# Editing an antibody Fv against an Enterobacterales prophage protein

The target is a prophage protein from Enterobacterales: MRKEKCLEDAMNQVLQAQAVLSVWLKTTTTDDGDVPDMIDAVMTILNGAADVIAEHIPTGAGAENE

The starting Fv, numbered sequentially along each chain: VH: QVQLQESGGGLVNLGGSMTLSCVASGFTLKIRYMSWVRQTPEKTLELVAAIRKLSGFTYYPDTLKGRVTISRDNAKKTLYLQMSSLNFEDTALYYCAREDKPPEALYYWGQGTTVTVSS VL: DIELTQSPPSLPVSLGDQVSISCRSSQSLLGSKKINYLHWYLQKPGQSPKLVIYKASNRLSGVPDRFSGSGSGTDFTLKISRVAAEDLGLYFCSQGYTYLHTFGSGTKLEIK

Computed backbone of the complex, before any changes:
Amino acid sequence: MRKEKCLEDAMNQVLQAQAVLSVWLKTTTTDDGDVPDMIDAVMTILNGAADVIAEHIPTGAGAENE
Amino acid sequence: QVQLQESGGGLVNLGGSMTLSCVASGFTLKIRYMSWVRQTPEKTLELVAAIRKLSGFTYYPDTLKGRVTISRDNAKKTLYLQMSSLNFEDTALYYCAREDKPPEALYYWGQGTTVTVSS
Amino acid sequence: DIELTQSPPSLPVSLGDQVSISCRSSQSLLGSKKINYLHWYLQKPGQSPKLVIYKASNRLSGVPDRFSGSGSGTDFTLKISRVAAEDLGLYFCSQGYTYLHTFGSGTKLEIK
Repeated sequence: MRKEKCLEDAMNQVLQAQAVLSVWLKTTTTDDGDVPDMIDAVMTILNGAADVIAEHIPTGAGAENE
Repeated sequence: QVQLQESGGGLVNLGGSMTLSCVASGFTLKIRYMSWVRQTPEKTLELVAAIRKLSGFTYYPDTLKGRVTISRDNAKKTLYLQMSSLNFEDTALYYCAREDKPPEALYYWGQGTTVTVSS
Repeated sequence: DIELTQSPPSLPVSLGDQVSISCRSSQSLLGSKKINYLHWYLQKPGQSPKLVIYKASNRLSGVPDRFSGSGSGTDFTLKISRVAAEDLGLYFCSQGYTYLHTFGSGTKLEIK
């Protein structure tokens, strides 16, 4: 079954990426050099993006400006 | 000059909750690895929580997970420690600390604030 | 968790003595770039802990050369030659391999 990408799919993809980065960061040590800081930076870039997408998903209860 | 000032300690009842504060000056809190370290009456040191720069990803010892929360308010330059379900083992002097790179160790420490859990 | 076993728990000394403090780790602290993530702190009476030696053997700026750190992997030693009054206090080893740092139980350096 082919899924068309919608705002809900995009939101979920961001959440999945964040979950992967969180697990990866948890397993790092000081001996990993700059890698933990790079993961941290990507997590920061993604912060709040899923919430903004969620605010634009139609609920059927009210109209949002798009 | 880097300065760290803890507050919020005191006497608290068994099973209670408390929030400690650490006011940071001379640096930007968001870009530093920060932690809370406690020293028991037996003088044992234990890191109880840490928060990463940028993302704010947090670390907790397994024994404290679920009842301890580290957080920060970058606008107020304040680091927080919230503890709940306090028991006698939580009686300690609580330090706020900053890790520097180099040396990749806890270089700056505050003066500490004392928490005493009583029945 | 990485456990650090520190000995002795107490070191009564006379000024001018040479002393050694041992720290043993439950697992190797030697990293892939041959860095040992073992640190030493001194807490003088009434003060907060202060970093003295980092990464096993590096003296922090301003620390006298009578302090030396050695060891690798699981076994580490802090030596103090010619102990001075300002060296008295509580010494801790600590591992920084993980972001949840752990500490040894402490060694009290005090006058006999």

All structures and changes in binding described here come from computation, not from measurement.

## Heavy L54->Q

Heavy L54, in CDR-H2, only grazes target D40 and T44. With glutamine here, the variant scores level with the starting design, which remains the template. The amide makes the same glancing contacts, suggesting that it finds no useful polar partner. Nearby, heavy K53 stops packing against target D37.

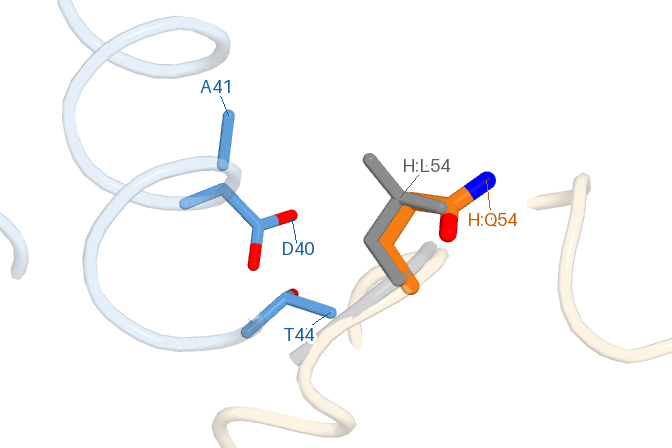
Heavy L54->Q, with the old side chain in gray, the new one in orange, and target D40, A41 and T44 in blue. The close-ups each come from a single predicted structure, whose polar contacts are dashed; some don't hold up in repeat predictions, and the text doesn't count them.

## Heavy K30->S

Heavy K30 lies in CDR-H1 and has no lasting contact with the target. The predicted effect of serine is neutral, and the template stands. Serine makes no steady contact either, which probably explains the indifference, although light Y99 loses its packing against target P36.

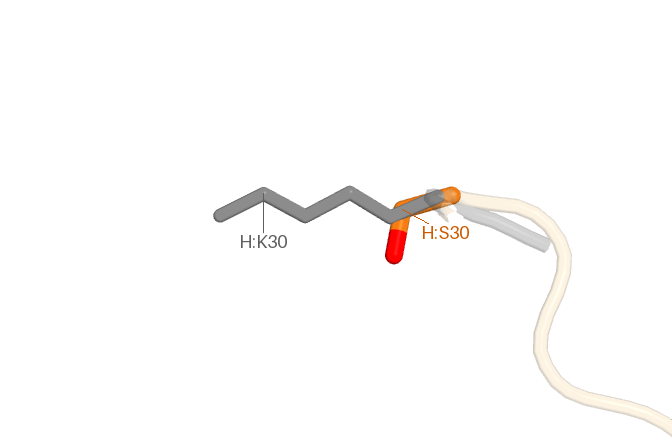
Heavy K30->S, with no target residue near enough to draw.

## Heavy L54->N

This edit replaces the leucine that brushes target D40 and T44 with a short amide. The variant scores alongside the template and is set aside. Asparagine touches the same residues just as lightly. Heavy K53 and light Y99 lose packing against target D37 and P36, respectively, and heavy K101 loses its salt bridge to target D34, all without evident cost.

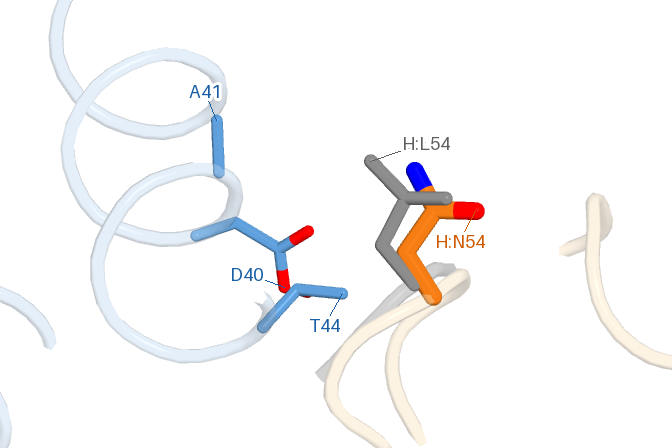
Heavy L54->N beside target D40, A41 and T44.

## Light S32->R

Light S32, in CDR-L1, hydrogen-bonds to target D31 through both backbone and side chain. Arginine leaves predicted binding about the same, so serine stays. The new residue keeps the backbone bond, reaches the main chain of target D31, and forms salt bridges with target D31 and D32. The cost of desolvating and ordering a long, charged side chain may cancel that attraction.

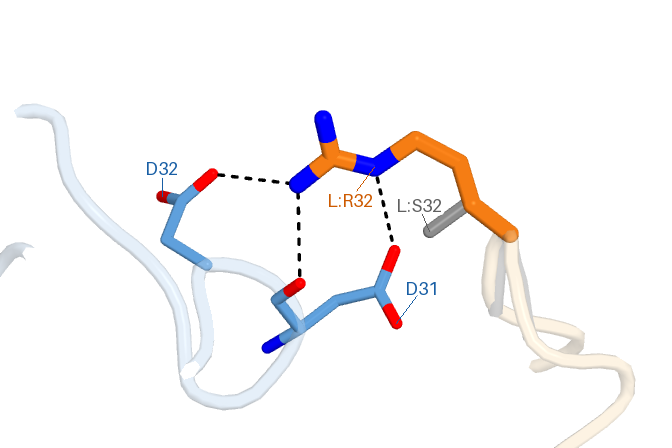
Light S32->R beside target D31 and D32.

## Light Y37->S

Light Y37, also in CDR-L1, rests against target T30 and D31 and hydrogen-bonds to the aspartate. Serine is predicted to diminish binding and is not kept. It only skims target T30, while heavy K53 loses packing against target D37 and heavy K101 its salt bridge to target D34. Tyrosine probably suits this target loop because its ring supplies packing surface and carries a hydroxyl farther than serine can.

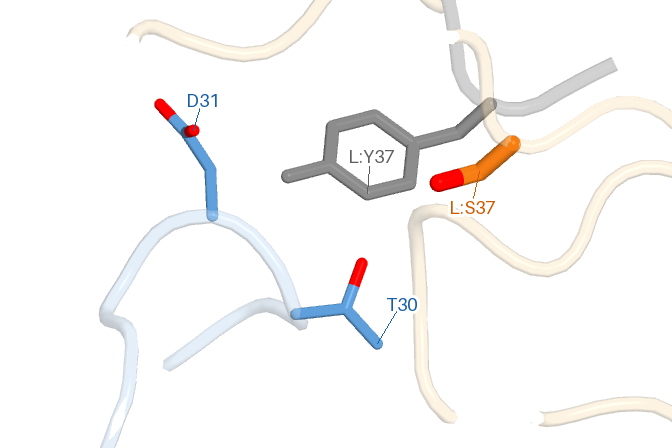
Light Y37->S beside target T30 and D31.

## Heavy S55->H

In CDR-H2, heavy S55 hydrogen-bonds through its backbone to target D40 and T44, and through its hydroxyl to that same aspartate. The histidine variant scores even with the template, which is retained. The backbone bonds survive and the ring packs against target M43 and T44, but target D40 loses the hydroxyl bond and its salt bridge with heavy R52. New packing seems to balance lost polar contacts.

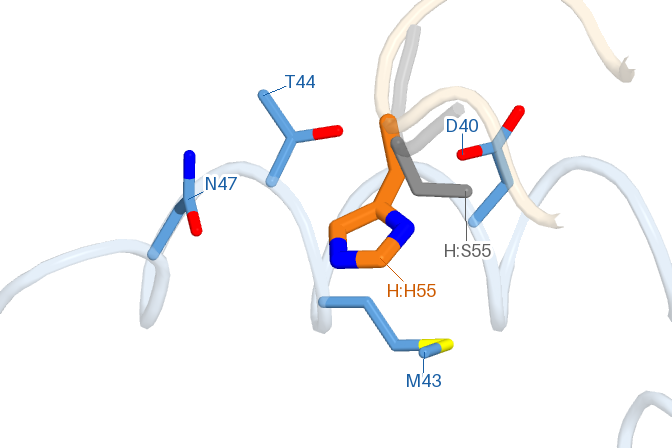
Heavy S55->H with target D40, M43, T44 and N47.

## Heavy K53->M

Heavy K53, in CDR-H2, lies against target D37 and forms a salt bridge with it. Methionine brings a predicted gain, and this variant becomes the template.

Heavy M53 has no steady target contact, but other residues add some. Heavy R52 packs against target D40, the backbone of heavy S55 bonds to target N47, and light Y99 bonds to the backbone of target T29. The benefit may be indirect: removing a positive charge beside heavy R52 could let the loop settle better against the target helix.

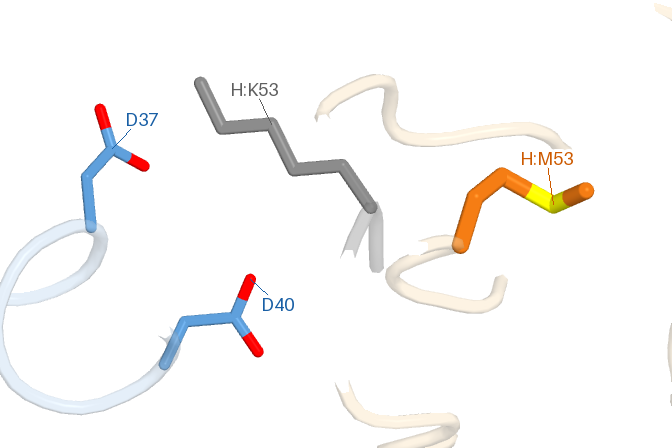
Heavy K53->M with target D37 and D40.

## Light G96->P

Light G96, in CDR-L3, makes a backbone hydrogen bond to target T30. Proline produces no appreciable predicted change, and glycine stays. The bond persists, suggesting that the loop tolerates a more rigid residue. Elsewhere, heavy R32 gains packing against target D37, and light Y99 loses its bond to target T29.

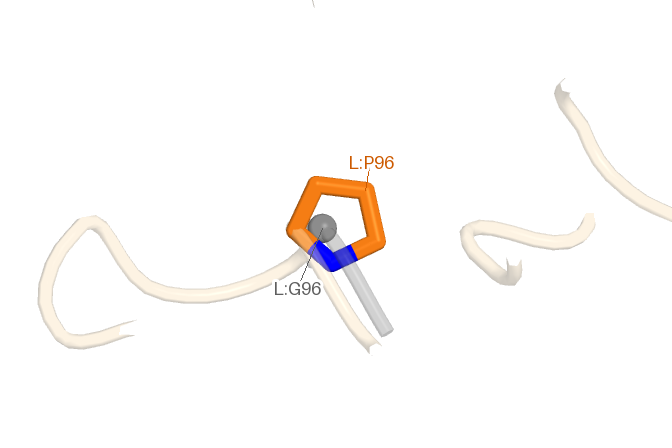
Light G96->P, with no target residue near enough to draw.

## Heavy F57->P

The ring of heavy F57, in CDR-H2, lies across S22, L25 and K26 of a target helix. The proline variant scores far below the template and is dropped.

Proline contacts target L25 and M43 but gives up target S22 and K26. The backbone bonds from heavy S55 to target T44 and N47 also disappear. New contacts from heavy S55 to target M43 and from heavy T58 and Y59 to target K26 do not compensate, nor does separating heavy K65 from that like-charged lysine. Proline probably both removes a broad packing surface and distorts the backbone.

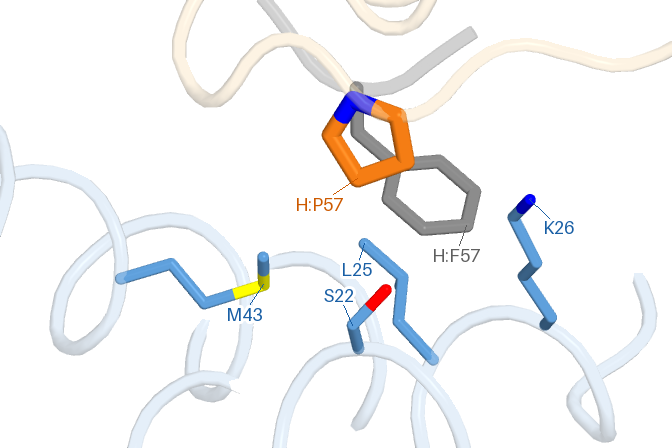
Heavy F57->P with target S22, L25, K26 and M43.

## Heavy E104->D

Heavy E104, in CDR-H3, packs against target T30. Shortening it to aspartate has a neutral predicted effect, leaving the template unchanged. Aspartate scarcely reaches the threonine, but light Y99 now packs against it, perhaps making up the difference.

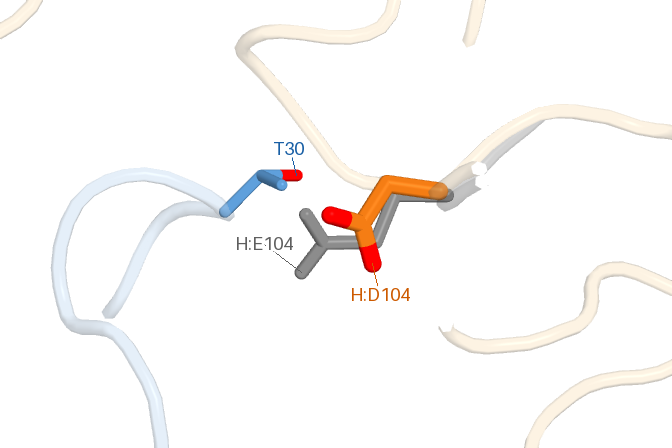
Heavy E104->D beside target T30.

## Heavy L54->Q alongside heavy M53

In the present template, heavy L54 packs against target T44. Glutamine again scores about the same as leucine and is not adopted. It preserves that packing, so the contact apparently does not require a hydrophobic side chain.

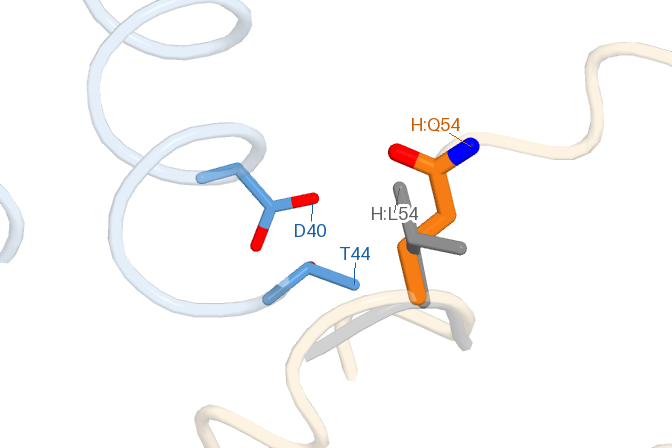
Heavy L54->Q beside target D40 and T44.

## Heavy F57->I

This edit puts a branched aliphatic side chain in place of the ring that covers target S22, L25 and K26. The result is a predicted loss, and phenylalanine stays.

Isoleucine contacts target L25, K26 and M43 but misses target S22. As with proline, heavy S55 loses its backbone bonds to target T44 and N47, while heavy T58 bonds to target K26 and heavy K65 is no longer close to it. Hydrophobicity alone seems insufficient, and the flat ring may also help position the neighboring loop.

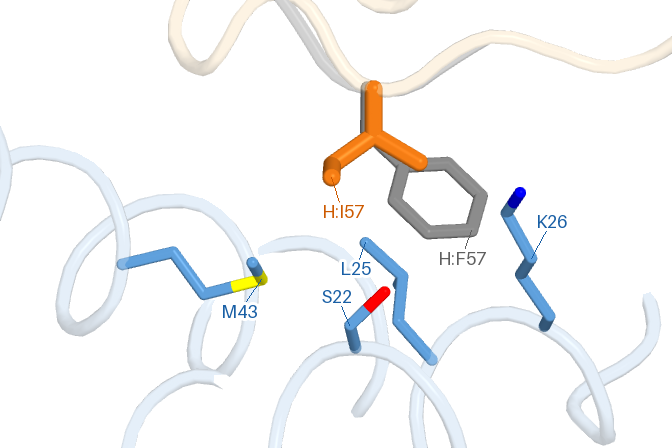
Heavy F57->I with target S22, L25, K26 and M43.

## Heavy Y33->I

Heavy Y33, in CDR-H1, has no persistent contact with the target. Isoleucine is predicted to boost binding, and the edit joins heavy K53->M in the template. The new residue makes no steady contact either, and light Y99 loses its bond to the backbone of target T29. The contacts do not explain this gain.

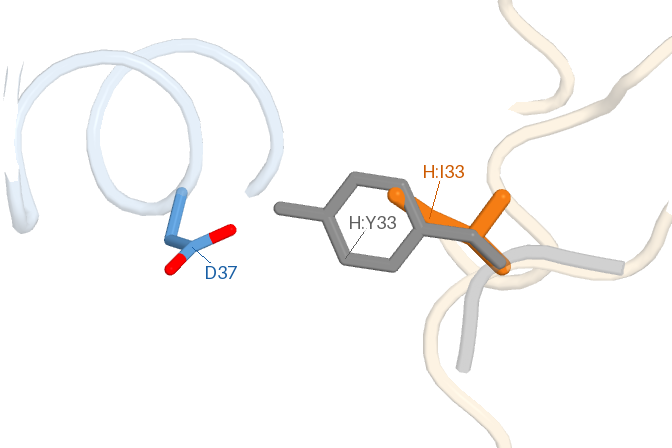
Heavy Y33->I with target D37.

## Heavy R52->L

Heavy R52, in CDR-H2, packs against target L25, P36 and D40 and forms salt bridges with target D37 and D40. The predicted effect of leucine is negative, so the template keeps arginine. Leucine still touches target L25 and D40, and heavy L54 gains packing against the latter, but the salt bridges and the contact with target P36 are gone. This site likely favors arginine for its combination of reach, packing and positive charge.

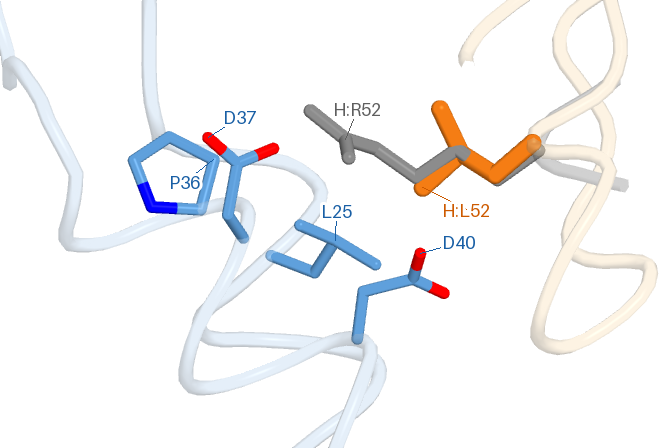
Heavy R52->L with target L25, P36, D37 and D40.

## Light Y97->G

Light Y97, in CDR-L3, leans on target T29 and D31 while its backbone hydrogen-bonds to target T30. The glycine variant scores on a par with the template and is not carried forward. The tyrosine's packing vanishes, as does a contact between heavy F57 and target M43, but the backbone bonds remain. The main chain appears to do the useful work here.

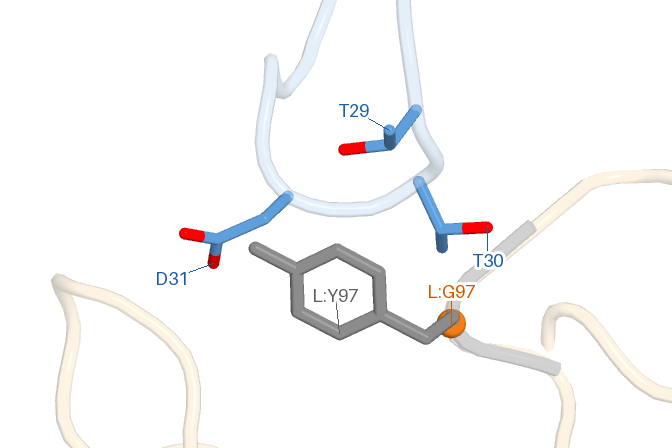
Light Y97->G with target T29, T30 and D31.

## The resulting design

The best design carries heavy K53->M and heavy Y33->I. It scores far above the start, and its interface is predicted with confidence.

Its sequence is: VH: QVQLQESGGGLVNLGGSMTLSCVASGFTLKIRIMSWVRQTPEKTLELVAAIRMLSGFTYYPDTLKGRVTISRDNAKKTLYLQMSSLNFEDTALYYCAREDKPPEALYYWGQGTTVTVSS VL: DIELTQSPPSLPVSLGDQVSISCRSSQSLLGSKKINYLHWYLQKPGQSPKLVIYKASNRLSGVPDRFSGSGSGTDFTLKISRVAAEDLGLYFCSQGYTYLHTFGSGTKLEIK

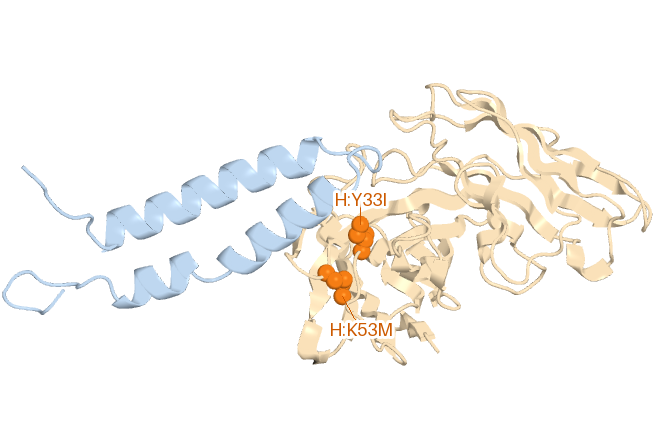
The whole final complex, with the target in pale blue, the binder in pale orange, and the side chains changed by heavy Y33->I and K53->M as orange spheres.

## What this target wants from a binder

Against the target's helices, the predictions favor an aromatic ring at heavy 57, covering target S22, L25, K26 and M43, and arginine at heavy 52, pairing with target D37 and D40. Heavy S55 adds hydrogen bonds, while heavy R32 and K101, neither tested by an edit, add salt bridges to the acidic surface.

At the target loop from T29 to D31, the predictions favor tyrosine at light 37 for packing and hydrogen bonding. Light 96 and 97 hold target T30 through their backbones and tolerate the side chains tried.

Methionine at heavy 53 and isoleucine at heavy 33 are favored despite making no steady target contact, whereas extra salt bridges from light 32 bring no predicted benefit. The edits to avoid are those that remove the ring at heavy 57 or light 37, or the long, positive side chain at heavy 52. Proline at heavy 57 carries the largest predicted loss.